The target is an anti-sigma factor antagonist from unclassified Acidobacteriota.

Target sequence: MAQPRLELEKLAGSDGDRLILGLKGPLSVETVPNFIQTVRPERAAHLILEMSGVSFLDSAGVGALVQLFVHRRNKGQTFALAGLTHQGSAIIQVAGLRKLFPTYASSEEALASGNH

Starting nanobody (VHH), numbered sequentially along the chain: QVQLQESGGGLVQAGGSLRLSCAASGTGFTIIIMGWYRQAPGKEREFVAAILIHGVTDYADSVKGRFTISRDNAKNTVYLQMNSLKPEDTAVYYCAVKALNLSTYGIYFYWGQGTQVTVSS

Co-folded model of the target and the binder:
Amino acid sequence: MAQPRLELEKLAGSDGDRLILGLKGPLSVETVPNFIQTVRPERAAHLILEMSGVSFLDSAGVGALVQLFVHRRNKGQTFALAGLTHQGSAIIQVAGLRKLFPTYASSEEALASGNH
Amino acid sequence: QVQLQESGGGLVQAGGSLRLSCAASGTGFTIIIMGWYRQAPGKEREFVAAILIHGVTDYADSVKGRFTISRDNAKNTVYLQMNSLKPEDTAVYYCAVKALNLSTYGIYFYWGQGTQVTVSS
């Protein structure tokens, strides 16, 4: 079976309430369909994407992140990004979507914010 | 694909209030951001306020504390309550939205036709 160019790895999660998925590779027009197909079914109440391994993010990738946000919001589930690279942060800001996603410098910081 | 209809503009004296409305119609999209821009004669169009699908708001410094943006997601309608109006607020006000196309994942920007707000001294 051909290996996907974007890899997803479970970094943390317990009882299905909170899940951290680490992404490695480009999130772009070519990888978006598989990314959506893998992540959209996720049922964890709180999902954090660890993005430090995403060295390239294009407009299709941003659209996919928005689609996941909307999908999870409609189900009462949360969605956040952690560890955006400089390139990833810049494209989200240029798209005017910086305030749409909760974002954190790291997954550790994202987990700490949920302790209250 | 997305059509916008503004209403609520008009003539008002300084210190008065107006409420603008903008309804979005069409199918196959989800509206992520709804907002207002304005353009005074001889000036560039400028940002006024925006509200995201989850309720987070943003305001231009010049209107902060006087204008309140809100949205009704069931009706795809955004409102701008404008209080303590000043002559400097005189402009054509444009509704604008960013909508996610549900089949392509594209995010597209749409403009309304505009509604005139005139604030007399």

All structures and binding outcomes described here come from computation, not from measurement.

## Variant 1: H54N+L102T

The binder's His54, in CDR2, lies against target Phe69 and Leu100 and hydrogen-bonds to the latter's backbone. Leu102, in CDR3, has no lasting contact with the target. With both mutations, predicted affinity is higher, and this variant becomes the parent sequence.

Asn54 still touches target Leu100 but now hydrogen-bonds to the backbone of target Lys99. Thr102 makes no consistent contact, while the binder's Tyr105 newly reaches target Ile36. A compact amide plausibly suits the backbone of this target loop, though the gain cannot be assigned to either mutation alone.

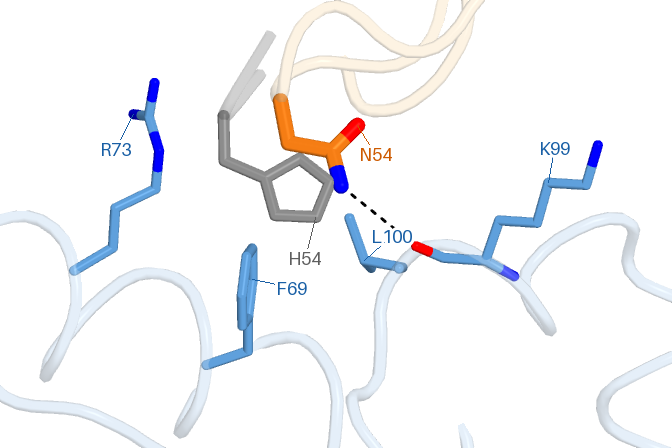
H54N beside target Phe69, Arg73, Lys99 and Leu100, with the old side chain in gray, the new one in orange and target residues in blue. Throughout, dashed lines are the polar contacts of just the one model drawn; the text follows the consensus of the predictions, so the two can differ.

## Variant 2: V56L+L100W

Val56, in CDR2, rests on target Lys99, and the binder's Leu100, in CDR3, sits against target Val66 and Gln67. Computed binding goes down sharply, and the parent sequence stays.

No reliable complex is predicted, so there are no new contacts to inspect. Both mutations add bulk. Tryptophan may be too large to lie against the target helix where leucine does, but Leu56 could also be responsible.

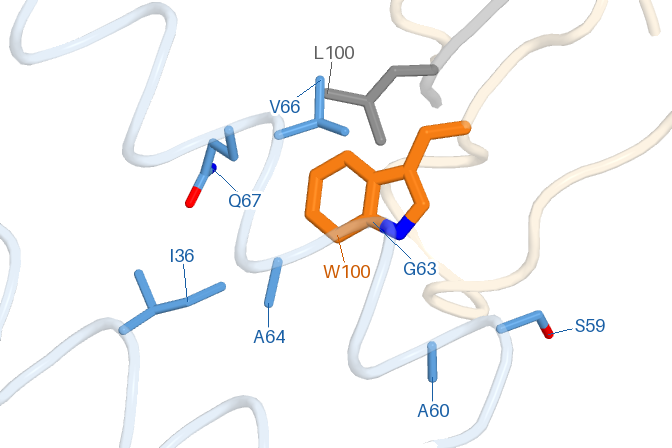
L100W with nearby target residues including Gly63, Ala64, Val66 and Gln67.

## Variant 3: N54D+I107V

Asn54 hydrogen-bonds to the backbone of target Lys99 and touches target Leu100. Ile107, in CDR3, covers target Gly63 and Val66. The variant ranks far worse than the parent sequence and is dropped.

Its placement on the target is uncertain. Aspartate lacks the side-chain hydrogen-bond donor of asparagine, and valine has less reach than isoleucine toward the hollow that a glycine leaves on a helix. Either loss could matter.

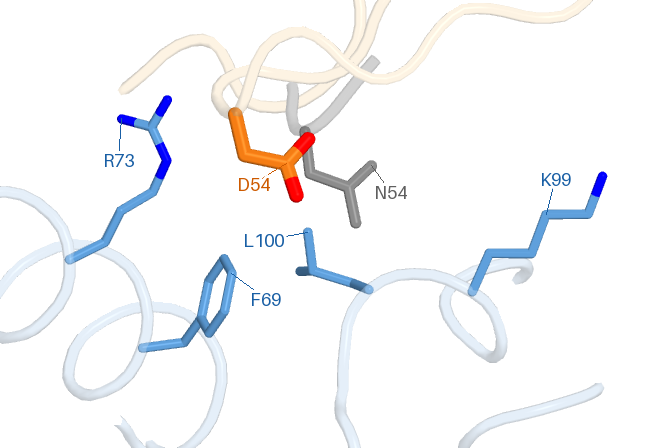
N54D among target Phe69, Arg73, Lys99 and Leu100.

## Variant 4: I107S

This mutation alone replaces the isoleucine over target Gly63 and Val66 with a small, polar serine. Predicted affinity is much lower, so Ile107 is retained.

The modelling finds no convincing binding mode. Serine probably leaves this nonpolar patch uncovered and offers a hydroxyl where there is little to pair with it. Position 107 appears to need a substantial hydrophobic side chain.

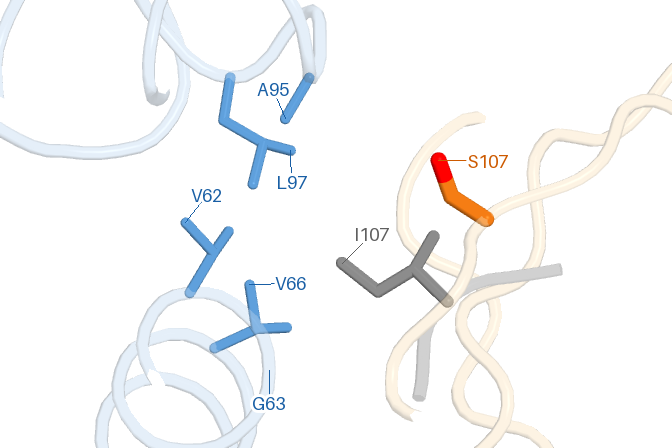
I107S facing target Val62, Gly63, Val66, Ala95 and Leu97.

## Variant 5: L100S+Y105H

Two CDR3 residues change: Leu100, which contacts target Val66 and Gln67, and Tyr105, which spans target Val32, Ile36, Gly63 and Gln67. Against the parent sequence, computed binding drops steeply, and neither mutation is kept.

No dependable pose emerges. Both replacements are smaller and less hydrophobic, so CDR3 likely loses much of its cover over the target's helices. How the loss divides between the two positions is unknown.

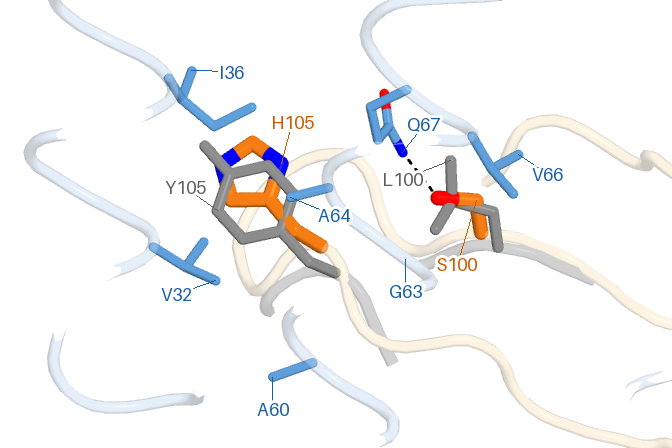
L100S+Y105H with target residues including Val32, Ile36, Gly63, Val66 and Gln67.

## Variant 6: K98N

The binder's Lys98, in CDR3, hydrogen-bonds to the backbone of target Ala95. With asparagine in its place, the design ranks far worse, and the lysine stays.

The complex can no longer be modelled with confidence. Ala95 sits at the end of a helix, where exposed backbone carbonyls are good partners for a positive amine. Asparagine is neutral and probably too short to reach.

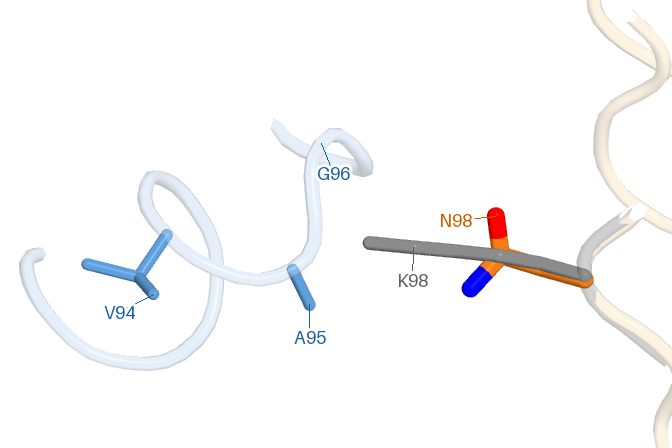
K98N, laid onto the parent's pose, near target Val94, Ala95 and Gly96.

## Variant 7: T30F+V56L

Thr30, in CDR1, touches target Val70, and Val56 leans on target Lys99. Predicted affinity is far lower than for the parent sequence, which is unchanged.

There is no trustworthy pose to examine. A phenyl ring may crowd Val70. However, V56L also appears in variant 2, which fares similarly, so leucine at 56 could be the shared cause. Neither variant tests it alone.

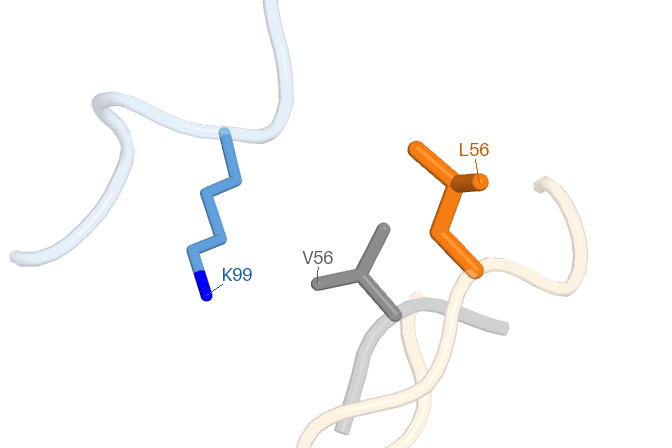
V56L next to target Lys99.

## Variant 8: N54D+I107M

Aspartate again replaces the Asn54 that meets target Lys99 and Leu100, this time with methionine replacing Ile107 over target Gly63 and Val66. Computed binding goes down, and the pair is set aside.

Asp54 loses the backbone hydrogen bond and rests against target Arg73, while Met107 only grazes Gly63. The binder's Asp58 forms a salt bridge with target Lys99, but Thr30 leaves target Val70. The new ion pair apparently does not make up for these losses. This variant differs from variant 3 only at 107 and suffers less, suggesting that the longer methionine serves better than valine there.

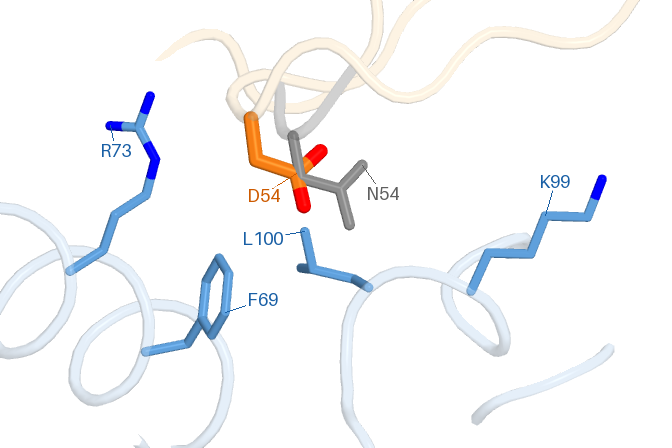
N54D in relation to target Phe69, Arg73, Lys99 and Leu100.

## Variant 9: I32P+V56M

Ile32, in CDR1, contacts target Val66, and Val56 contacts target Lys99. This combination ranks worse than the parent sequence and is not carried forward.

Pro32 touches Val66 and also target Leu97, and Met56 stays on Lys99. The binder's Ile53 and Asn54 pick up target Val70 and Phe69, respectively. These contacts do not explain the decline. Proline might strain CDR1, or flexible methionine might cost more to hold in place.

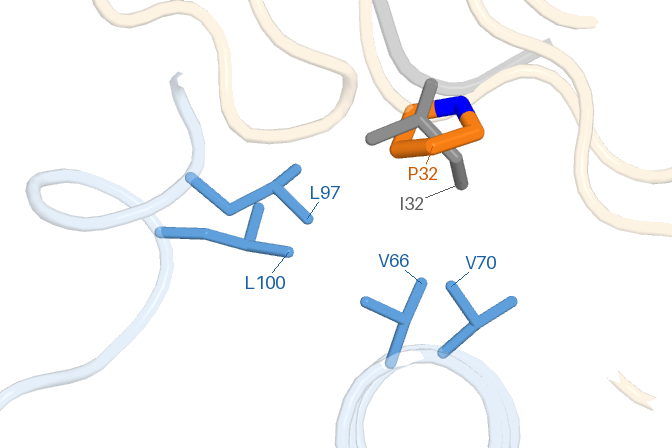
I32P with target Val66, Val70, Leu97 and Leu100.

## Variant 10: L100W+Y105W

Tryptophan replaces both the binder's Leu100, on target Val66 and Gln67, and Tyr105, on target Val32, Ile36, Gly63 and Gln67. The result is a much lower predicted affinity, and the parent sequence stands.

No clear pose is found. Two indole rings may overfill the space along the helix. Together with variants 2 and 5, this hints that position 100 prefers a medium-sized side chain, although it is never mutated alone.

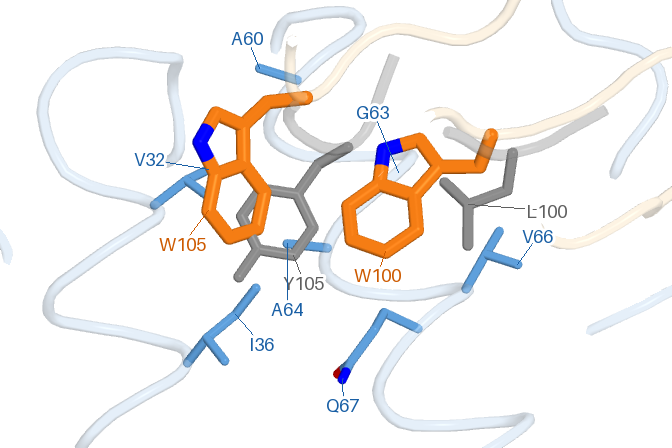
L100W+Y105W with target residues including Val32, Ile36, Gly63, Val66 and Gln67.

## Variant 11: V56E+Y105K

Charges replace Val56, beside target Lys99, and Tyr105, which stretches from target Val32 and Ile36 to Gly63 and Gln67. Computed binding is about the same, and the parent sequence is kept.

Glu56 lies against Lys99 without a salt bridge. Lys105 keeps only the Gln67 contact and comes near the like charge of target Arg40, while the binder's Leu100 loses target Val66. Elsewhere, binder Ile33 reaches target Gly96, Ile53 reaches target Phe69, and the Thr57 backbone hydrogen-bonds to Lys99. These gains may offset the losses. The tyrosine is therefore not indispensable, at least alongside Glu56.

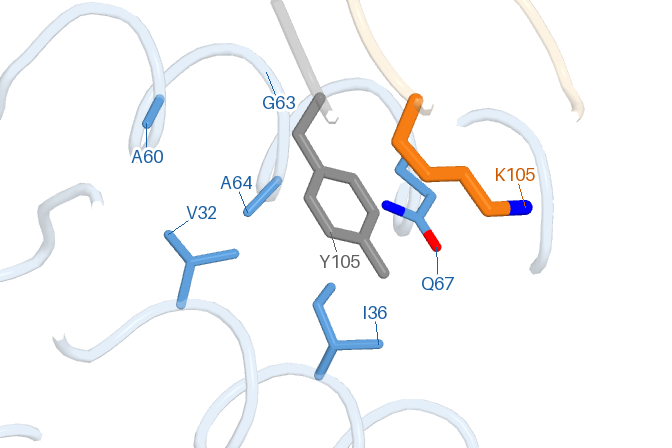
Y105K with target Val32, Ile36, Ala60, Gly63, Ala64 and Gln67.

## Variant 12: I53L

Ile53, in CDR2, hydrogen-bonds through its backbone to target Arg73. The leucine variant ranks about level with the parent sequence and does not replace it.

Leu53 only brushes target Val70, Arg73 and Leu100, and the hydrogen bond is no longer seen. That bond seems to contribute little, and the two isomers appear to serve equally well.

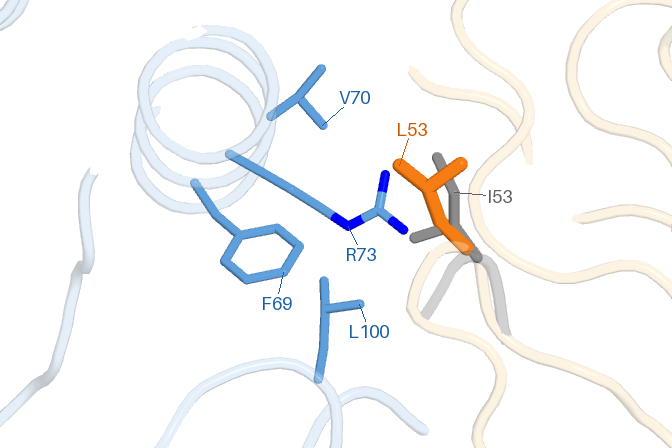
I53L near target Phe69, Val70, Arg73 and Leu100.

## Variant 13: T30I+L52M

Thr30 in CDR1 sits on target Val70, and Leu52 in CDR2 sits on target Leu100. Computed binding goes up, and both mutations join the parent sequence.

Ile30 keeps the Val70 contact, and Met52 touches target Lys99 as well as Leu100. The binder's Asn54 gains target Phe69 but loses its hydrogen bond to Lys99, and Tyr105 extends to target Ala60. Isoleucine keeps threonine's branched shape without the hydroxyl, which should suit a valine partner, and methionine may follow the target loop more closely. Their separate contributions are unknown.

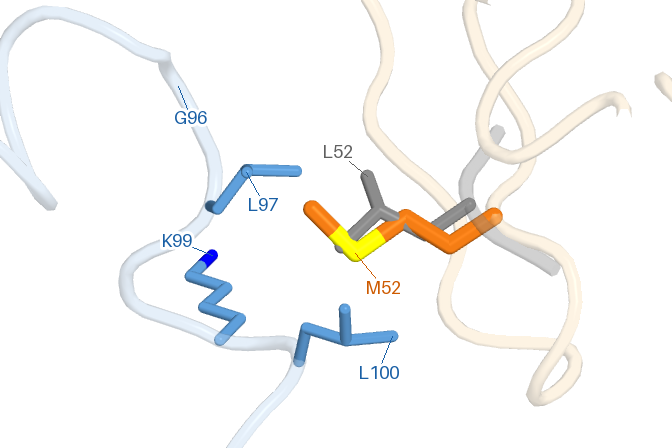
L52M against target Gly96, Leu97, Lys99 and Leu100.

## Variant 14: I107F

In the current parent sequence, Ile107 contacts just target Gly63. With phenylalanine there, predicted affinity is higher, and the mutation is carried forward.

Phe107 spreads over target Val62, Gly63, Val66 and Leu97, and the binder's Asn54 recovers its hydrogen bond to the backbone of target Lys99. The ring likely fills the hollow above the glycine and reaches its hydrophobic rim. This fits the poor showing of serine and of the valine and methionine variants, none of which offers a broad, flat surface.

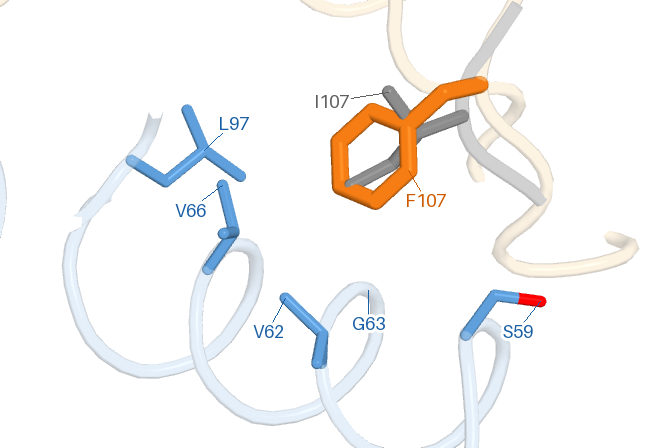
I107F over target Ser59, Val62, Gly63, Val66 and Leu97.

## Variant 15: I32Q

Glutamine replaces the CDR1 isoleucine that rests on target Val66. The variant ranks far worse than the parent sequence, so Ile32 remains.

No credible pose results. The amide probably ends up against a hydrophobic surface with no partner to replace the water it sheds. Nonpolar proline keeps the Val66 contact in variant 9, with a milder decline, which fits this reading.

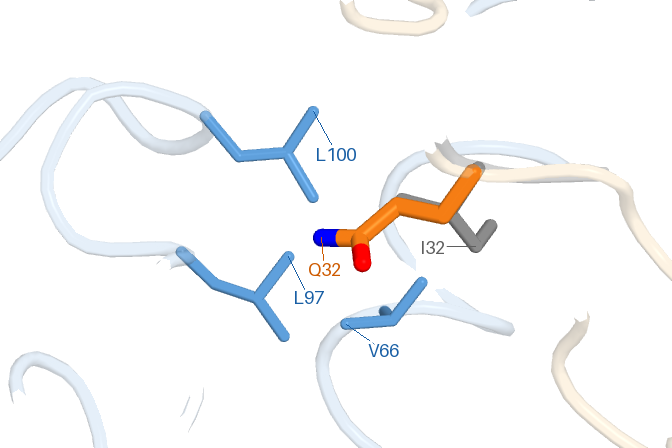
I32Q, laid onto the parent's pose, near target Val66, Leu97 and Leu100.

## Variant 16: T102L+F107H

Thr102, whose backbone now hydrogen-bonds to target Gln67, reverts to leucine. Histidine replaces Phe107 over target Val62, Gly63, Val66 and Leu97. Computed binding goes down by a wide margin, and both mutations are rejected.

The binder's position becomes uncertain. Histidine is the likelier cause, since its smaller, polar ring is a poor match for this patch and the starting design accommodates Leu102. A contribution from T102L cannot be excluded.

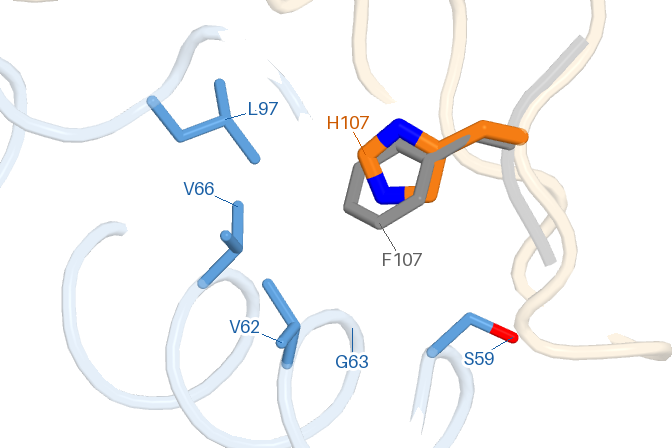
F107H, laid onto the parent's pose, facing target Ser59, Val62, Gly63, Val66 and Leu97.

## What this target favors

The best design is variant 14, which carries T30I+L52M+H54N+L102T+I107F. It ranks far better than the starting nanobody, and its interface is predicted with moderate confidence.

Final sequence: QVQLQESGGGLVQAGGSLRLSCAASGTGFIIIIMGWYRQAPGKEREFVAAIMINGVTDYADSVKGRFTISRDNAKNTVYLQMNSLKPEDTAVYYCAVKALNTSTYGFYFYWGQGTQVTVSS

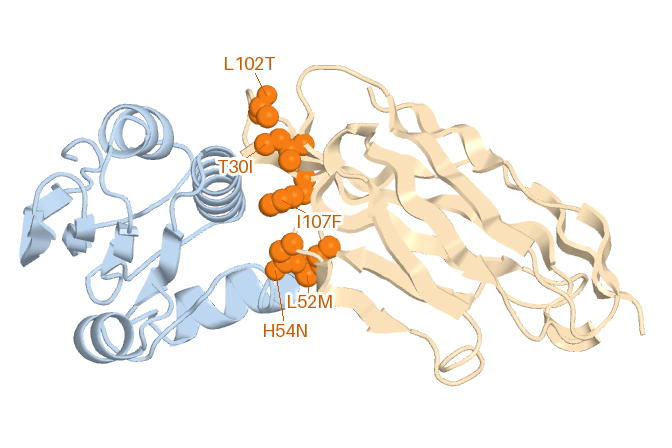
The whole final complex, with the target in pale blue, the binder in pale orange and the side chains that differ from the start as orange spheres.

The predictions favor hydrophobic cover of the target helix from Val62 to Val70 and of neighboring Leu97. The clearest preferences are a large nonpolar ring at binder position 107, over target Gly63, and a nonpolar residue such as isoleucine at 32, on target Val66. Lysine is favored at 98, where it reaches the backbone of target Ala95.

Support for the other positions comes from paired mutations. On the helices, the predictions favor the binder's Ile30 on target Val70 and a medium aliphatic residue at 100 on target Gly63, Val66 and Gln67. Tyr105 extends the cover to target Val32 and Ile36, and Thr102 meets Gln67 through its backbone. Along the target's Lys99–Leu100 loop, they favor Met52 for packing, a neutral hydrogen-bonding Asn54 and a compact Val56. Position 53 accepts leucine, and Glu56 with Lys105 is tolerated without benefit.

The predictions argue most directly against serine at 107, glutamine at 32 and asparagine at 98. Small or polar residues at 107 in general, Asp54, Leu56, Phe30, and either tryptophan or serine at 100 also call for caution, as they appear only in variants that rank worse, though apart from Ser107 none is tested alone.